Researcher: The target is an archaeal rhodanese domain-containing protein.

Target sequence: MPKSSPTISMDELRKLITTKQKYALIDVREPHELQFGMIPTAKNLPLTELPLALTLSDTEFKARYRFKKPTAKDTLILYCRTGGRSERAALFMRGKGYAARNYKGSIWEWSTIDPSVKRYGPEPRH

Starting minibinder: QHHSSESAASALLEEDEYLLKILQALWIILFFLKKNAKNPEERERLRKAMEIVLDMWIEVNERKEQ

Predicted structure:
């Protein structure tokens, strides 16, 4: 198993969103999963695109993804359906020098407080 | 003055750099195969293959950090 990345709790993330602190929130799910809702302020960057996306210039990145490419100074938070893909994303981004944290609860947990987000797929283990 | 130790350490770093390039190339191949996949089942198999490559990539990066 890969080394664990630092995490952020649901309450910490909610606080960042409600106080409008500066952060980047990245949803690393595949596009077809977005039909089940996204966490507020999130931008989608699928895990399968992430390594290539980082090779783009700032201009190319913004043109393709429609948001500013995160920098190493940004608070970077990643999530997915249940935390597995976003753990990989956070570890990869930290290897590239980013201050990345995993919202491990992801969509599965967020659905307990946000009716615009729905659970789908198999129940996560443990 | 241990020239052989320094040379061996330099060679190991070069091997990890080369391995990262191979993993990146493999990633690119899988990315385009997945993009052109004919059906959802093939796309999911390719996605899982990409996760395996990413785990290897993370491991090599962690070696370099130590």
């Amino acid at each position: 198993m890969p080394k664990s990345s630092p995490t952020i709790s649901m309450d910490e993330l909610r606080k960042l969103i409600t106080t409008k602190q500066k952060y980047a929130l990245i949803d690393v799910r595949e596009p077809h999963e977005l039909q089940f809702g996204m966490i507020p302020t999130a931008k989608n960057l699928p895990l399968t695109e992430l390594p290539l996306a980082l090779t783009l210039s700032d201009t190319e990145f913004k043109a393709r993804y429609r948001f500013k490419k995160p920098t190493a100074k940004d608070t970077l938070i990643l999530y997915c359906r249940t935390g597995g893909r976003s753990e990989r994303a956070a570890l990869f981004m930290r290897g590239k020098g980013y201050a990345a944290r995993n919202y491990k609860g992801s969509i599965w947990e967020w659905s307990t407080i946000d009716p615009s987000v729905k659970r789908y797929g198999p129940e996560p283990r443990h | 003055q241990h020239h052989s130790s320094e040379s061996a350490a330099s060679a190991l770093l070069e091997e990890d750099e080369y391995l990262l390039k191979i993993l990146q190339a493999l990633w690119i191949i899988l990315f385009f195969l997945k993009k052109n996949a004919k059906n959802p089942e093939e796309r999911e198999r390719l996605r899982k293959a990409m996760e395996i490559v990413l785990d290897m990539w993370i491991e090599v990066n962690e070696r370099k950090e130590q």

Modeller: All structures and binding effects discussed here are computed, not measured.

Researcher: The first round makes Leu54Phe and Glu62Asn in the binder's second helix. Leu54 rests against target Leu47 and Phe92, and Glu62 against target Lys3. What happens?

Modeller: The pair scores below the starting design, which remains the parent, the best design so far and the one to build on. Phe54 adds target Pro51 and Arg88 to its neighbours and Asn62 shifts to target Pro2, but binder Lys34 loses its salt bridge to target Glu30. The larger ring may displace the binder, though either replacement could be responsible.

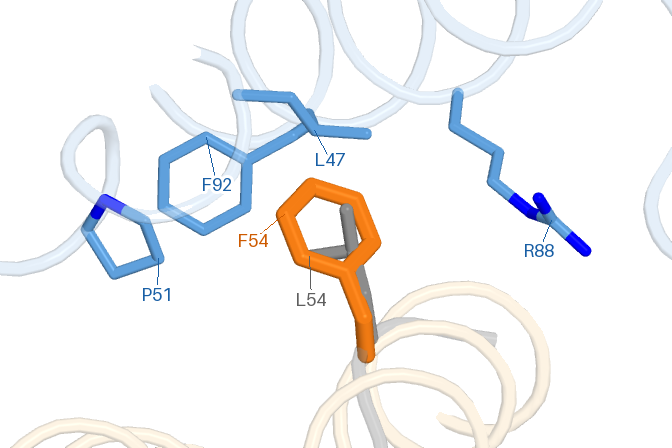
Leu54Phe, with the old side chain gray, the new one orange, and target Leu47, Pro51, Arg88 and Phe92 blue. Only one of the repeated predictions is pictured each time, with dashes for its possible hydrogen bonds; the text follows the consensus of the predictions, so the two can differ.

Researcher: What about Trp27Ile with Trp57Arg? On the first helix, Trp27 hydrogen-bonds to the backbone of target Thr48 and lies against that residue, Pro51 and Leu52. On the second, Trp57 meets target Pro51 and Phe92.

Modeller: Predicted affinity falls sharply. The variant cannot be placed reliably on the target, so its contacts are unknown. Removing both rings and introducing a charge probably leaves this nonpolar patch poorly covered.

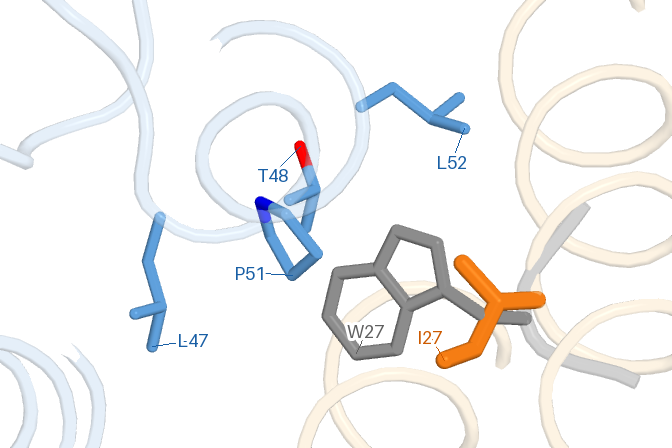
Trp27Ile, laid onto the parent's pose, with target Leu47, Thr48, Pro51 and Leu52.

Researcher: Lys34, on the first helix, pairs with target Glu30 and touches Thr48. How does Lys34Met fare?

Modeller: It scores level with the parent. Methionine keeps the contact with target Thr48 but cannot form the salt bridge, which suggests that this charge pair contributes little.

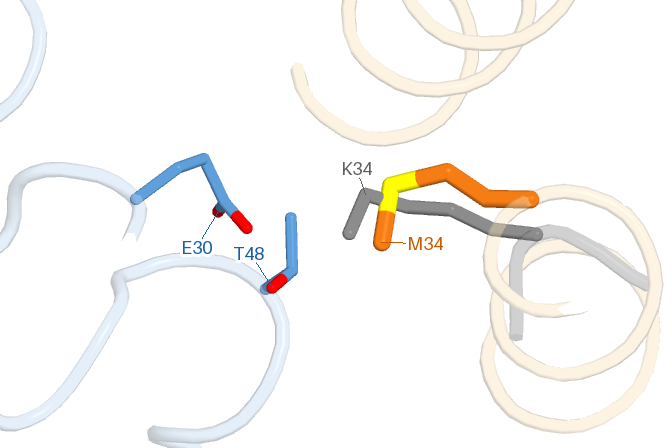
Lys34Met beside target Glu30 and Thr48.

Researcher: Glu65Pro changes a residue near the binder's C-terminus that only grazes target Arg94 and Gly95. What is the result?

Modeller: Predicted affinity is essentially unchanged. The proline has no lasting contact with the target. Proline tends to break helices, but so near the chain's end there is probably little to disrupt.

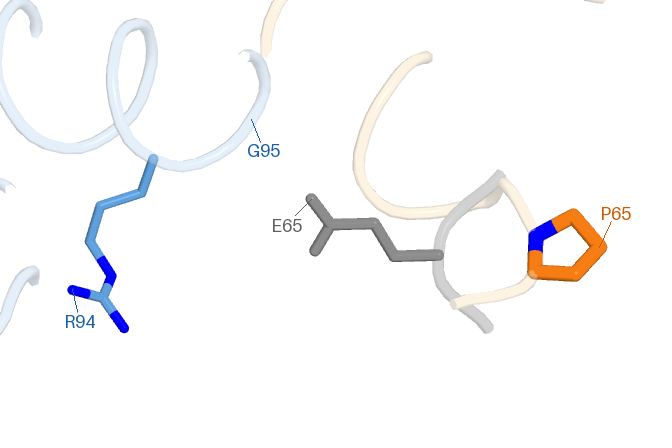
Glu65Pro near target Arg94 and Gly95.

Researcher: And Ile58Val? That second-helix isoleucine sits against target Arg88, Leu91 and Phe92.

Modeller: The variant scores about the same. Valine, smaller by a carbon, loses target Arg88 but still reaches Leu91 and Phe92, and that nonpolar contact seems to suffice.

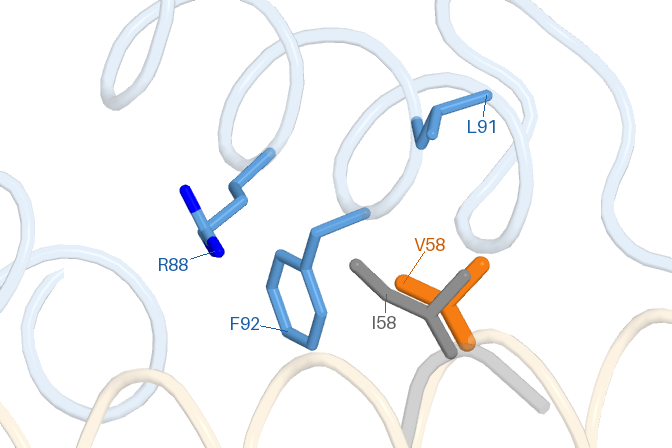
Ile58Val with target Arg88, Leu91 and Phe92.

Researcher: Next come Phe31Leu and Lys34Ala, both on the first helix. Phe31 lies on target Glu49 and Leu52, while Lys34 engages target Glu30 and Thr48.

Modeller: This pair is predicted to bind about as tightly as the parent, still the starting design. Leu31 only brushes target Thr48 and Leu52, and Ala34 has no stable partner. The contacts don't explain why these losses cost so little.

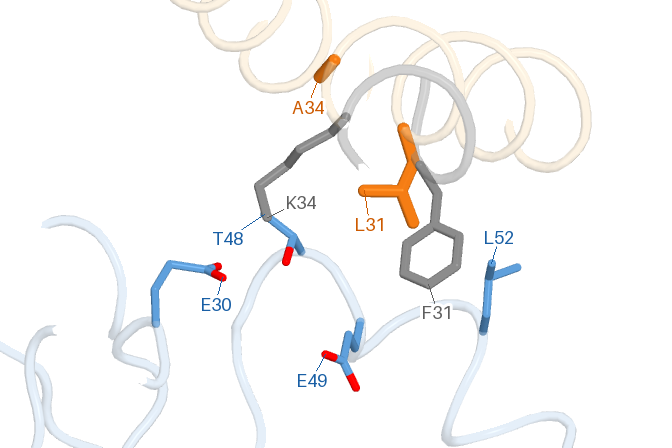
Phe31Leu and Lys34Ala with target Glu30, Thr48, Glu49 and Leu52.

Researcher: What do Glu17Gln and Met50Phe do? Glu17, on the first helix, has no regular target contact, and Met50, on the second, touches target Thr48.

Modeller: Predicted affinity rises, and both replacements pass into the new parent. Phe50 spans target Leu47, Thr48 and Pro51, while Gln17 stays off the interface. The binder's tryptophans also change partners: Trp27 trades target Thr48 and Leu52 for Phe92, and Trp57 trades target Pro51 for Gly95. A ring covering more nonpolar surface is a plausible cause, though Met50Phe is not tested alone.

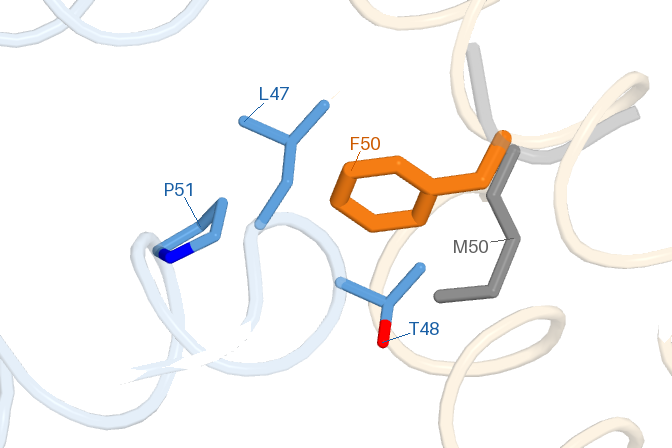
Met50Phe with target Leu47, Thr48 and Pro51.

Researcher: Now Gln24Tyr is paired with Lys34Met. Gln24, on the first helix, just reaches target Lys96, and Lys34 still meets target Glu30 and Thr48.

Modeller: The design scores on a par with the parent, so neither is kept. Tyr24 lies against target Pro51 and Thr55 and hydrogen-bonds to Lys96, while Met34 retains target Thr48. Binder Arg43 picks up a salt bridge to target Glu30, but binder Glu51 loses its own to target Arg88. Gains and losses may cancel.

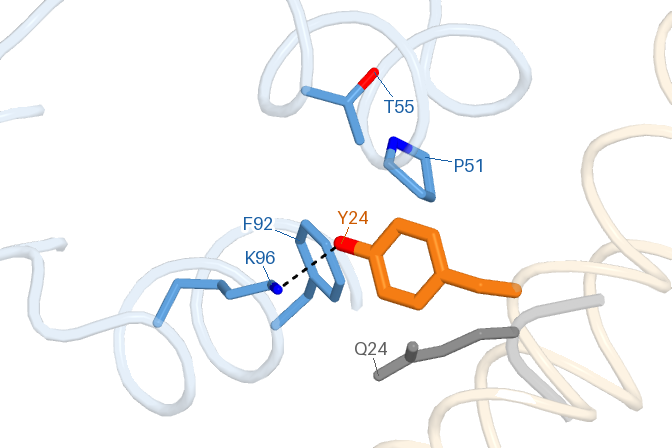
Gln24Tyr with target Pro51, Thr55, Phe92 and Lys96.

Researcher: In this parent, Glu62 makes only glancing contact with target Lys3 and Leu91. What follows from Glu62Leu?

Modeller: It is predicted to bind much more weakly. Leucine finds no consistent partner on the target. Such faint contacts hardly explain so large a drop, but the site may need a polar side chain.

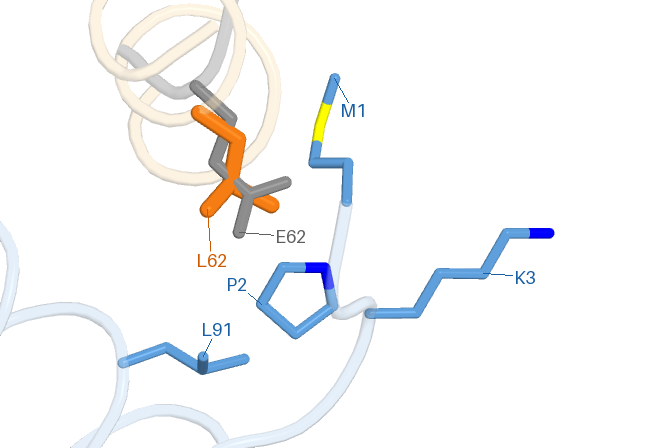
Glu62Leu near target Met1, Pro2, Lys3 and Leu91.

Researcher: And Glu62Gln, replacing that same glutamate beside target Lys3 and Leu91?

Modeller: That scores above the parent and takes its place. Gln62 settles against target Pro2 and Lys3 and hydrogen-bonds to the Lys3 backbone. Glutamine has glutamate's reach, but its neutral amide can donate a hydrogen bond as well as accept one. That may be its advantage, and leucine's side chain can do neither.

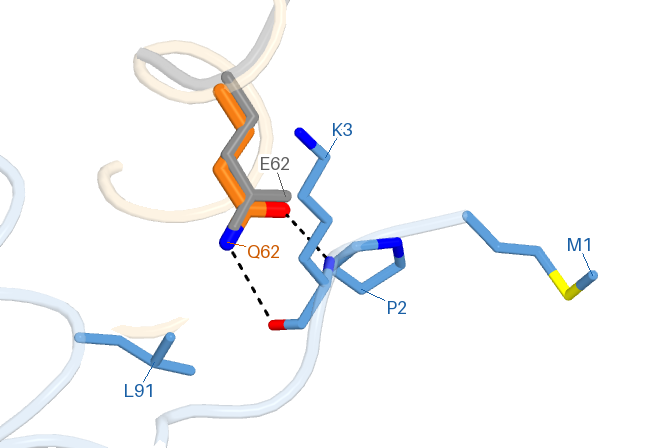
Glu62Gln near target Met1, Pro2, Lys3 and Leu91.

Researcher: Glu51, on the second helix, lies along target Arg88 and forms a salt bridge with it. How does Glu51Phe compare?

Modeller: Predicted affinity falls. The ring touches target Leu47, Arg85 and Arg88, but the salt bridge is gone. Binder Lys34 also parts from target Thr48, and binder Arg47 from target Glu30. A bulky nonpolar group probably suits this charged spot less well than a flexible polar one.

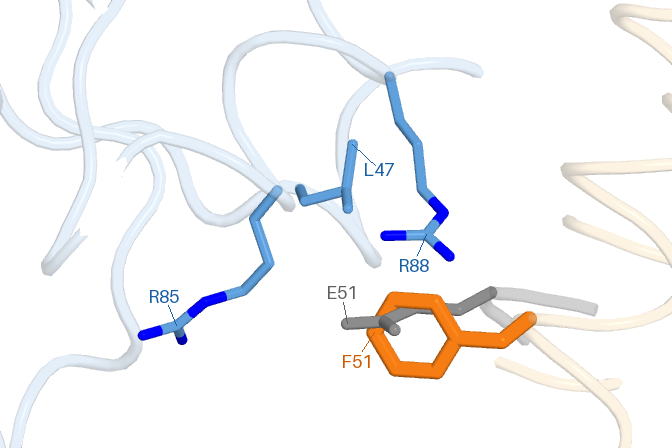
Glu51Phe with target Leu47, Arg85 and Arg88.

Researcher: Suppose Glu51Phe comes with Arg47Lys, a helical turn away. In the parent, Glu51 pairs with target Arg88, while Arg47 touches target Glu30 and sits near the similarly charged Arg85.

Modeller: Together they score far below the parent. Phe51 has the same neighbours as in the previous round, Lys47 has no persistent target contact, and binder Lys34 again loses target Thr48. The shorter lysine appears to deepen the loss, at least alongside Phe51.

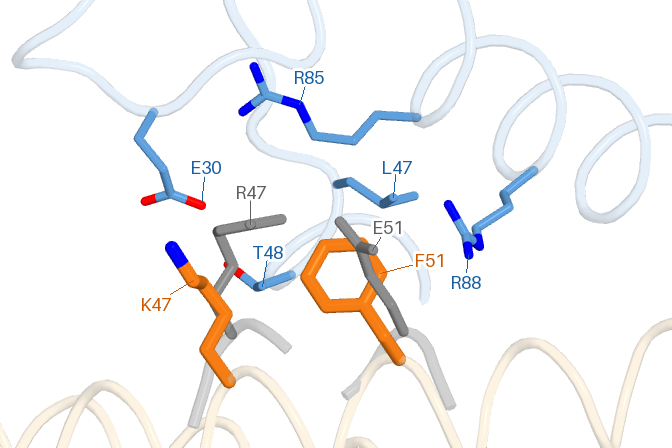
Glu51Phe and Arg47Lys with target Glu30, Leu47, Thr48, Arg85 and Arg88.

Researcher: What of Phe32Tyr with Asp55Glu? Phe32, on the first helix, contacts target Leu52. Asp55, on the second, rests against target Arg88 in a salt bridge.

Modeller: Much weaker binding is predicted. Tyr32 comes away from target Leu52, while Glu55 keeps the bridge. Binder Lys34 loses its hydrogen bond to target Thr48, and binder Glu51 no longer lies against target Arg88. Both replacements are conservative, but either the added hydroxyl or the longer acid may upset the fit.

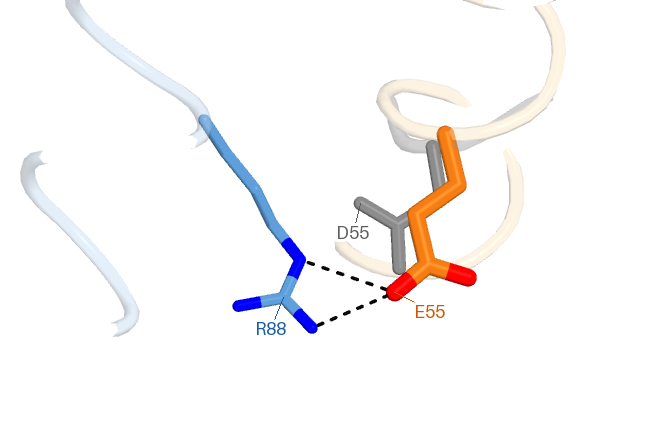
Asp55Glu beside target Arg88.

Researcher: This round combines Gln24Ser and Lys34Trp. Gln24 skims target Lys96, while Lys34 bridges to target Glu30 and hydrogen-bonds to Thr48.

Modeller: There is a large fall in predicted affinity. Ser24 has no dependable contact, Trp34 only grazes target Thr48, and binder Arg47 leaves target Glu30. Since methionine and alanine are tolerated at position 34, tryptophan's bulk is a likelier cause than the missing charge, though the serine may contribute.

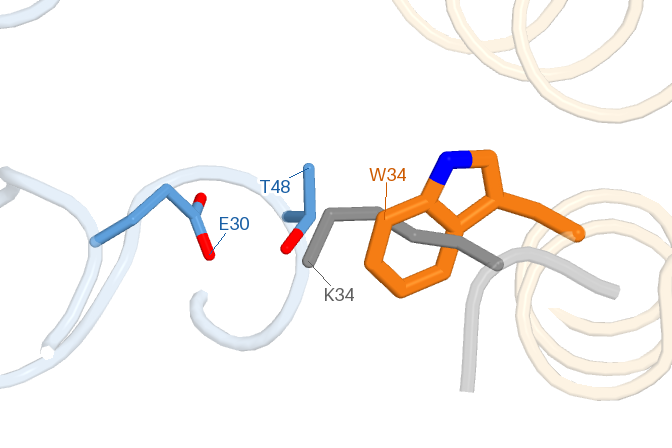
Lys34Trp with target Glu30 and Thr48.

Researcher: How about Gln24Phe with Trp27Met? Gln24 again has its faint contact with target Lys96, and Trp27 lies on target Pro51 and Phe92.

Modeller: This design is predicted to bind more tightly, and it becomes the parent. Phe24 covers target Pro51, Thr55 and Phe92, while Met27 keeps the tryptophan's partners. Binder Ile28 gains target Pro51 and binder Phe31 gains target Thr48, although binder Lys35 now approaches the positive target Arg64. Binder Arg47 and Glu51 loosen their contacts. A flexible methionine beside the new ring may seat the first helix better, but the credit belongs to the pair.

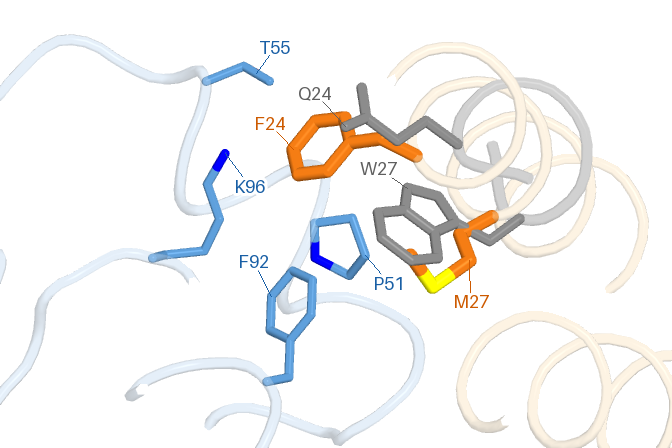
Gln24Phe and Trp27Met with target Pro51, Thr55, Phe92 and Lys96.

Researcher: Then Phe24Asn replaces that ring on target Pro51, Thr55 and Phe92, and Asn61Leu changes a second-helix residue that brushes target Gly95. What is predicted?

Modeller: The variant scores much like the parent and is not carried forward. Asn24 hydrogen-bonds to target Lys96, and Leu61 rests on target Gly95. These contacts may make up for the ring, or Phe24 may matter less than its packing suggests.

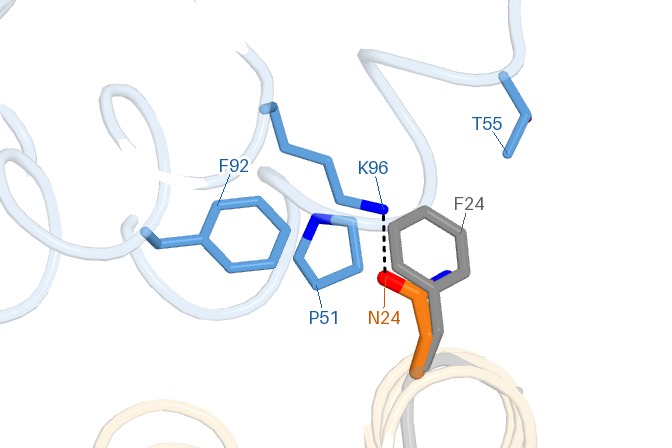
Phe24Asn with target Pro51, Thr55, Phe92 and Lys96.

Researcher: What does Arg47Lys do alone, now that Arg47 only skims target Thr48?

Modeller: Predicted affinity holds steady. Lys47 lightly touches target Glu30 and Thr48. The position seems peripheral in this parent, so the earlier cost of lysine probably depends on the surrounding sequence.

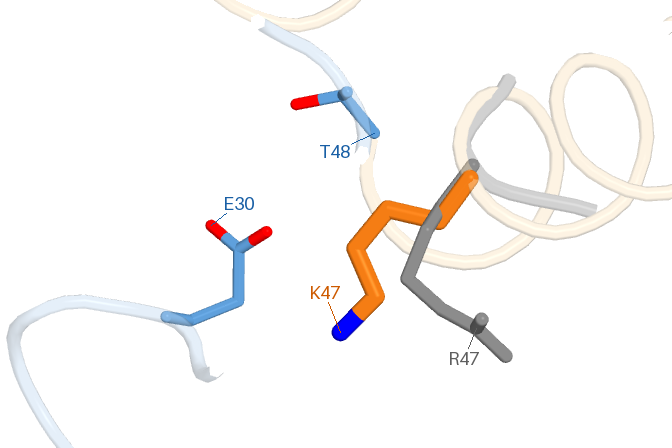
Arg47Lys near target Glu30 and Thr48.

Researcher: And Glu15Gly, at a first-helix position with no sustained target contact?

Modeller: It scores about even with the parent. Glycine doesn't engage the target either. It can destabilize a helix, but no such cost shows in this prediction.

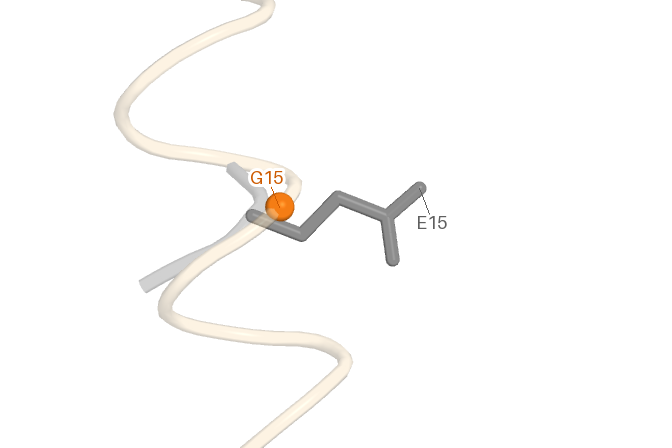
Glu15Gly, with no target residue close enough to be drawn.

Researcher: Arg47Glu and Glu51Lys reverse both charges. Arg47 grazes target Thr48, and Glu51 is in slight contact with target Leu47, Arg85 and Arg88. What happens?

Modeller: Predicted affinity hardly moves, and the parent stays. Glu47 sits near the negative target Glu30, and Lys51 lies against the positive target Arg88. Like charges should repel, but water may screen them at the edge of the interface.

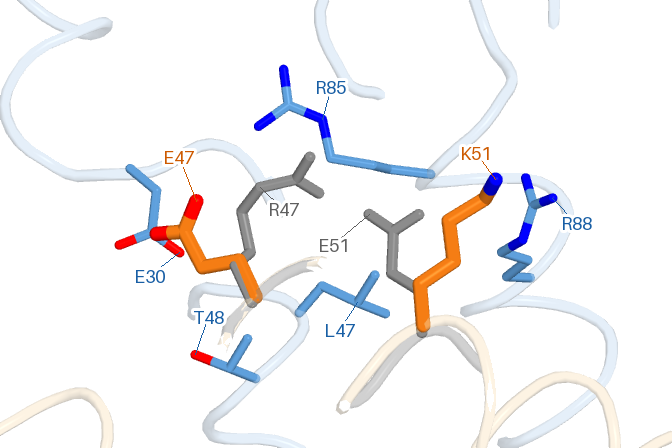
Glu51Lys and Arg47Glu with target Glu30, Leu47, Thr48, Arg85 and Arg88.

Researcher: Which design is best overall?

Modeller: The one carrying Glu17Gln, Gln24Phe, Trp27Met, Met50Phe and Glu62Gln. It scores far above the start, and its interface is predicted with confidence.

Its sequence is: QHHSSESAASALLEEDQYLLKILFALMIILFFLKKNAKNPEERERLRKAFEIVLDMWIEVNQRKEQ

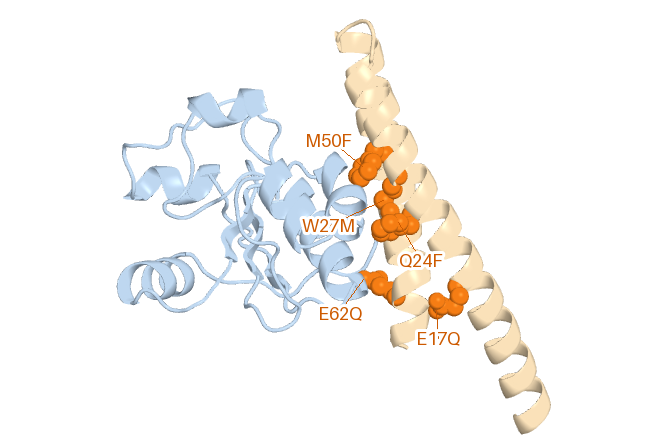
The whole final complex, with the target pale blue, the binder pale orange, and side chains that differ from the start as orange spheres.

Researcher: So what does this target want from a binder?

Modeller: The predictions favor a nonpolar face spread over two helices. On the first, Phe24, Met27, Ile28, Phe31 and Phe32 cover the surface around target Pro51, Leu52 and Phe92. On the second, Phe50, Leu54, Trp57 and Ile58 meet the region around target Leu47, Leu91 and Phe92. Phe50 and the Phe24–Met27 combination appear in higher-scoring designs, though always through paired replacements. Valine serves at 58, and leucine at 31 and asparagine at 24 are each tolerated in combination.

Around that face, the predictions favor glutamine at binder position 62, where it reaches the backbone of target Lys3. Binder Asp55 pairs with target Arg88, whereas the salt bridge from binder Lys34 appears dispensable, and the charges at binder positions 47 and 51 can be reversed together.

They disfavor leucine at 62 and phenylalanine at 51, the latter especially with Lys47. The other pairs to avoid, with the blame unresolved within each, are Trp27Ile with Trp57Arg, Leu54Phe with Glu62Asn, Phe32Tyr with Asp55Glu, and Gln24Ser with Lys34Trp. Overall, the predictions favor well-fitted hydrophobic side chains over the target's nonpolar patch, and polar ones facing its Arg85, Arg88 and N-terminus.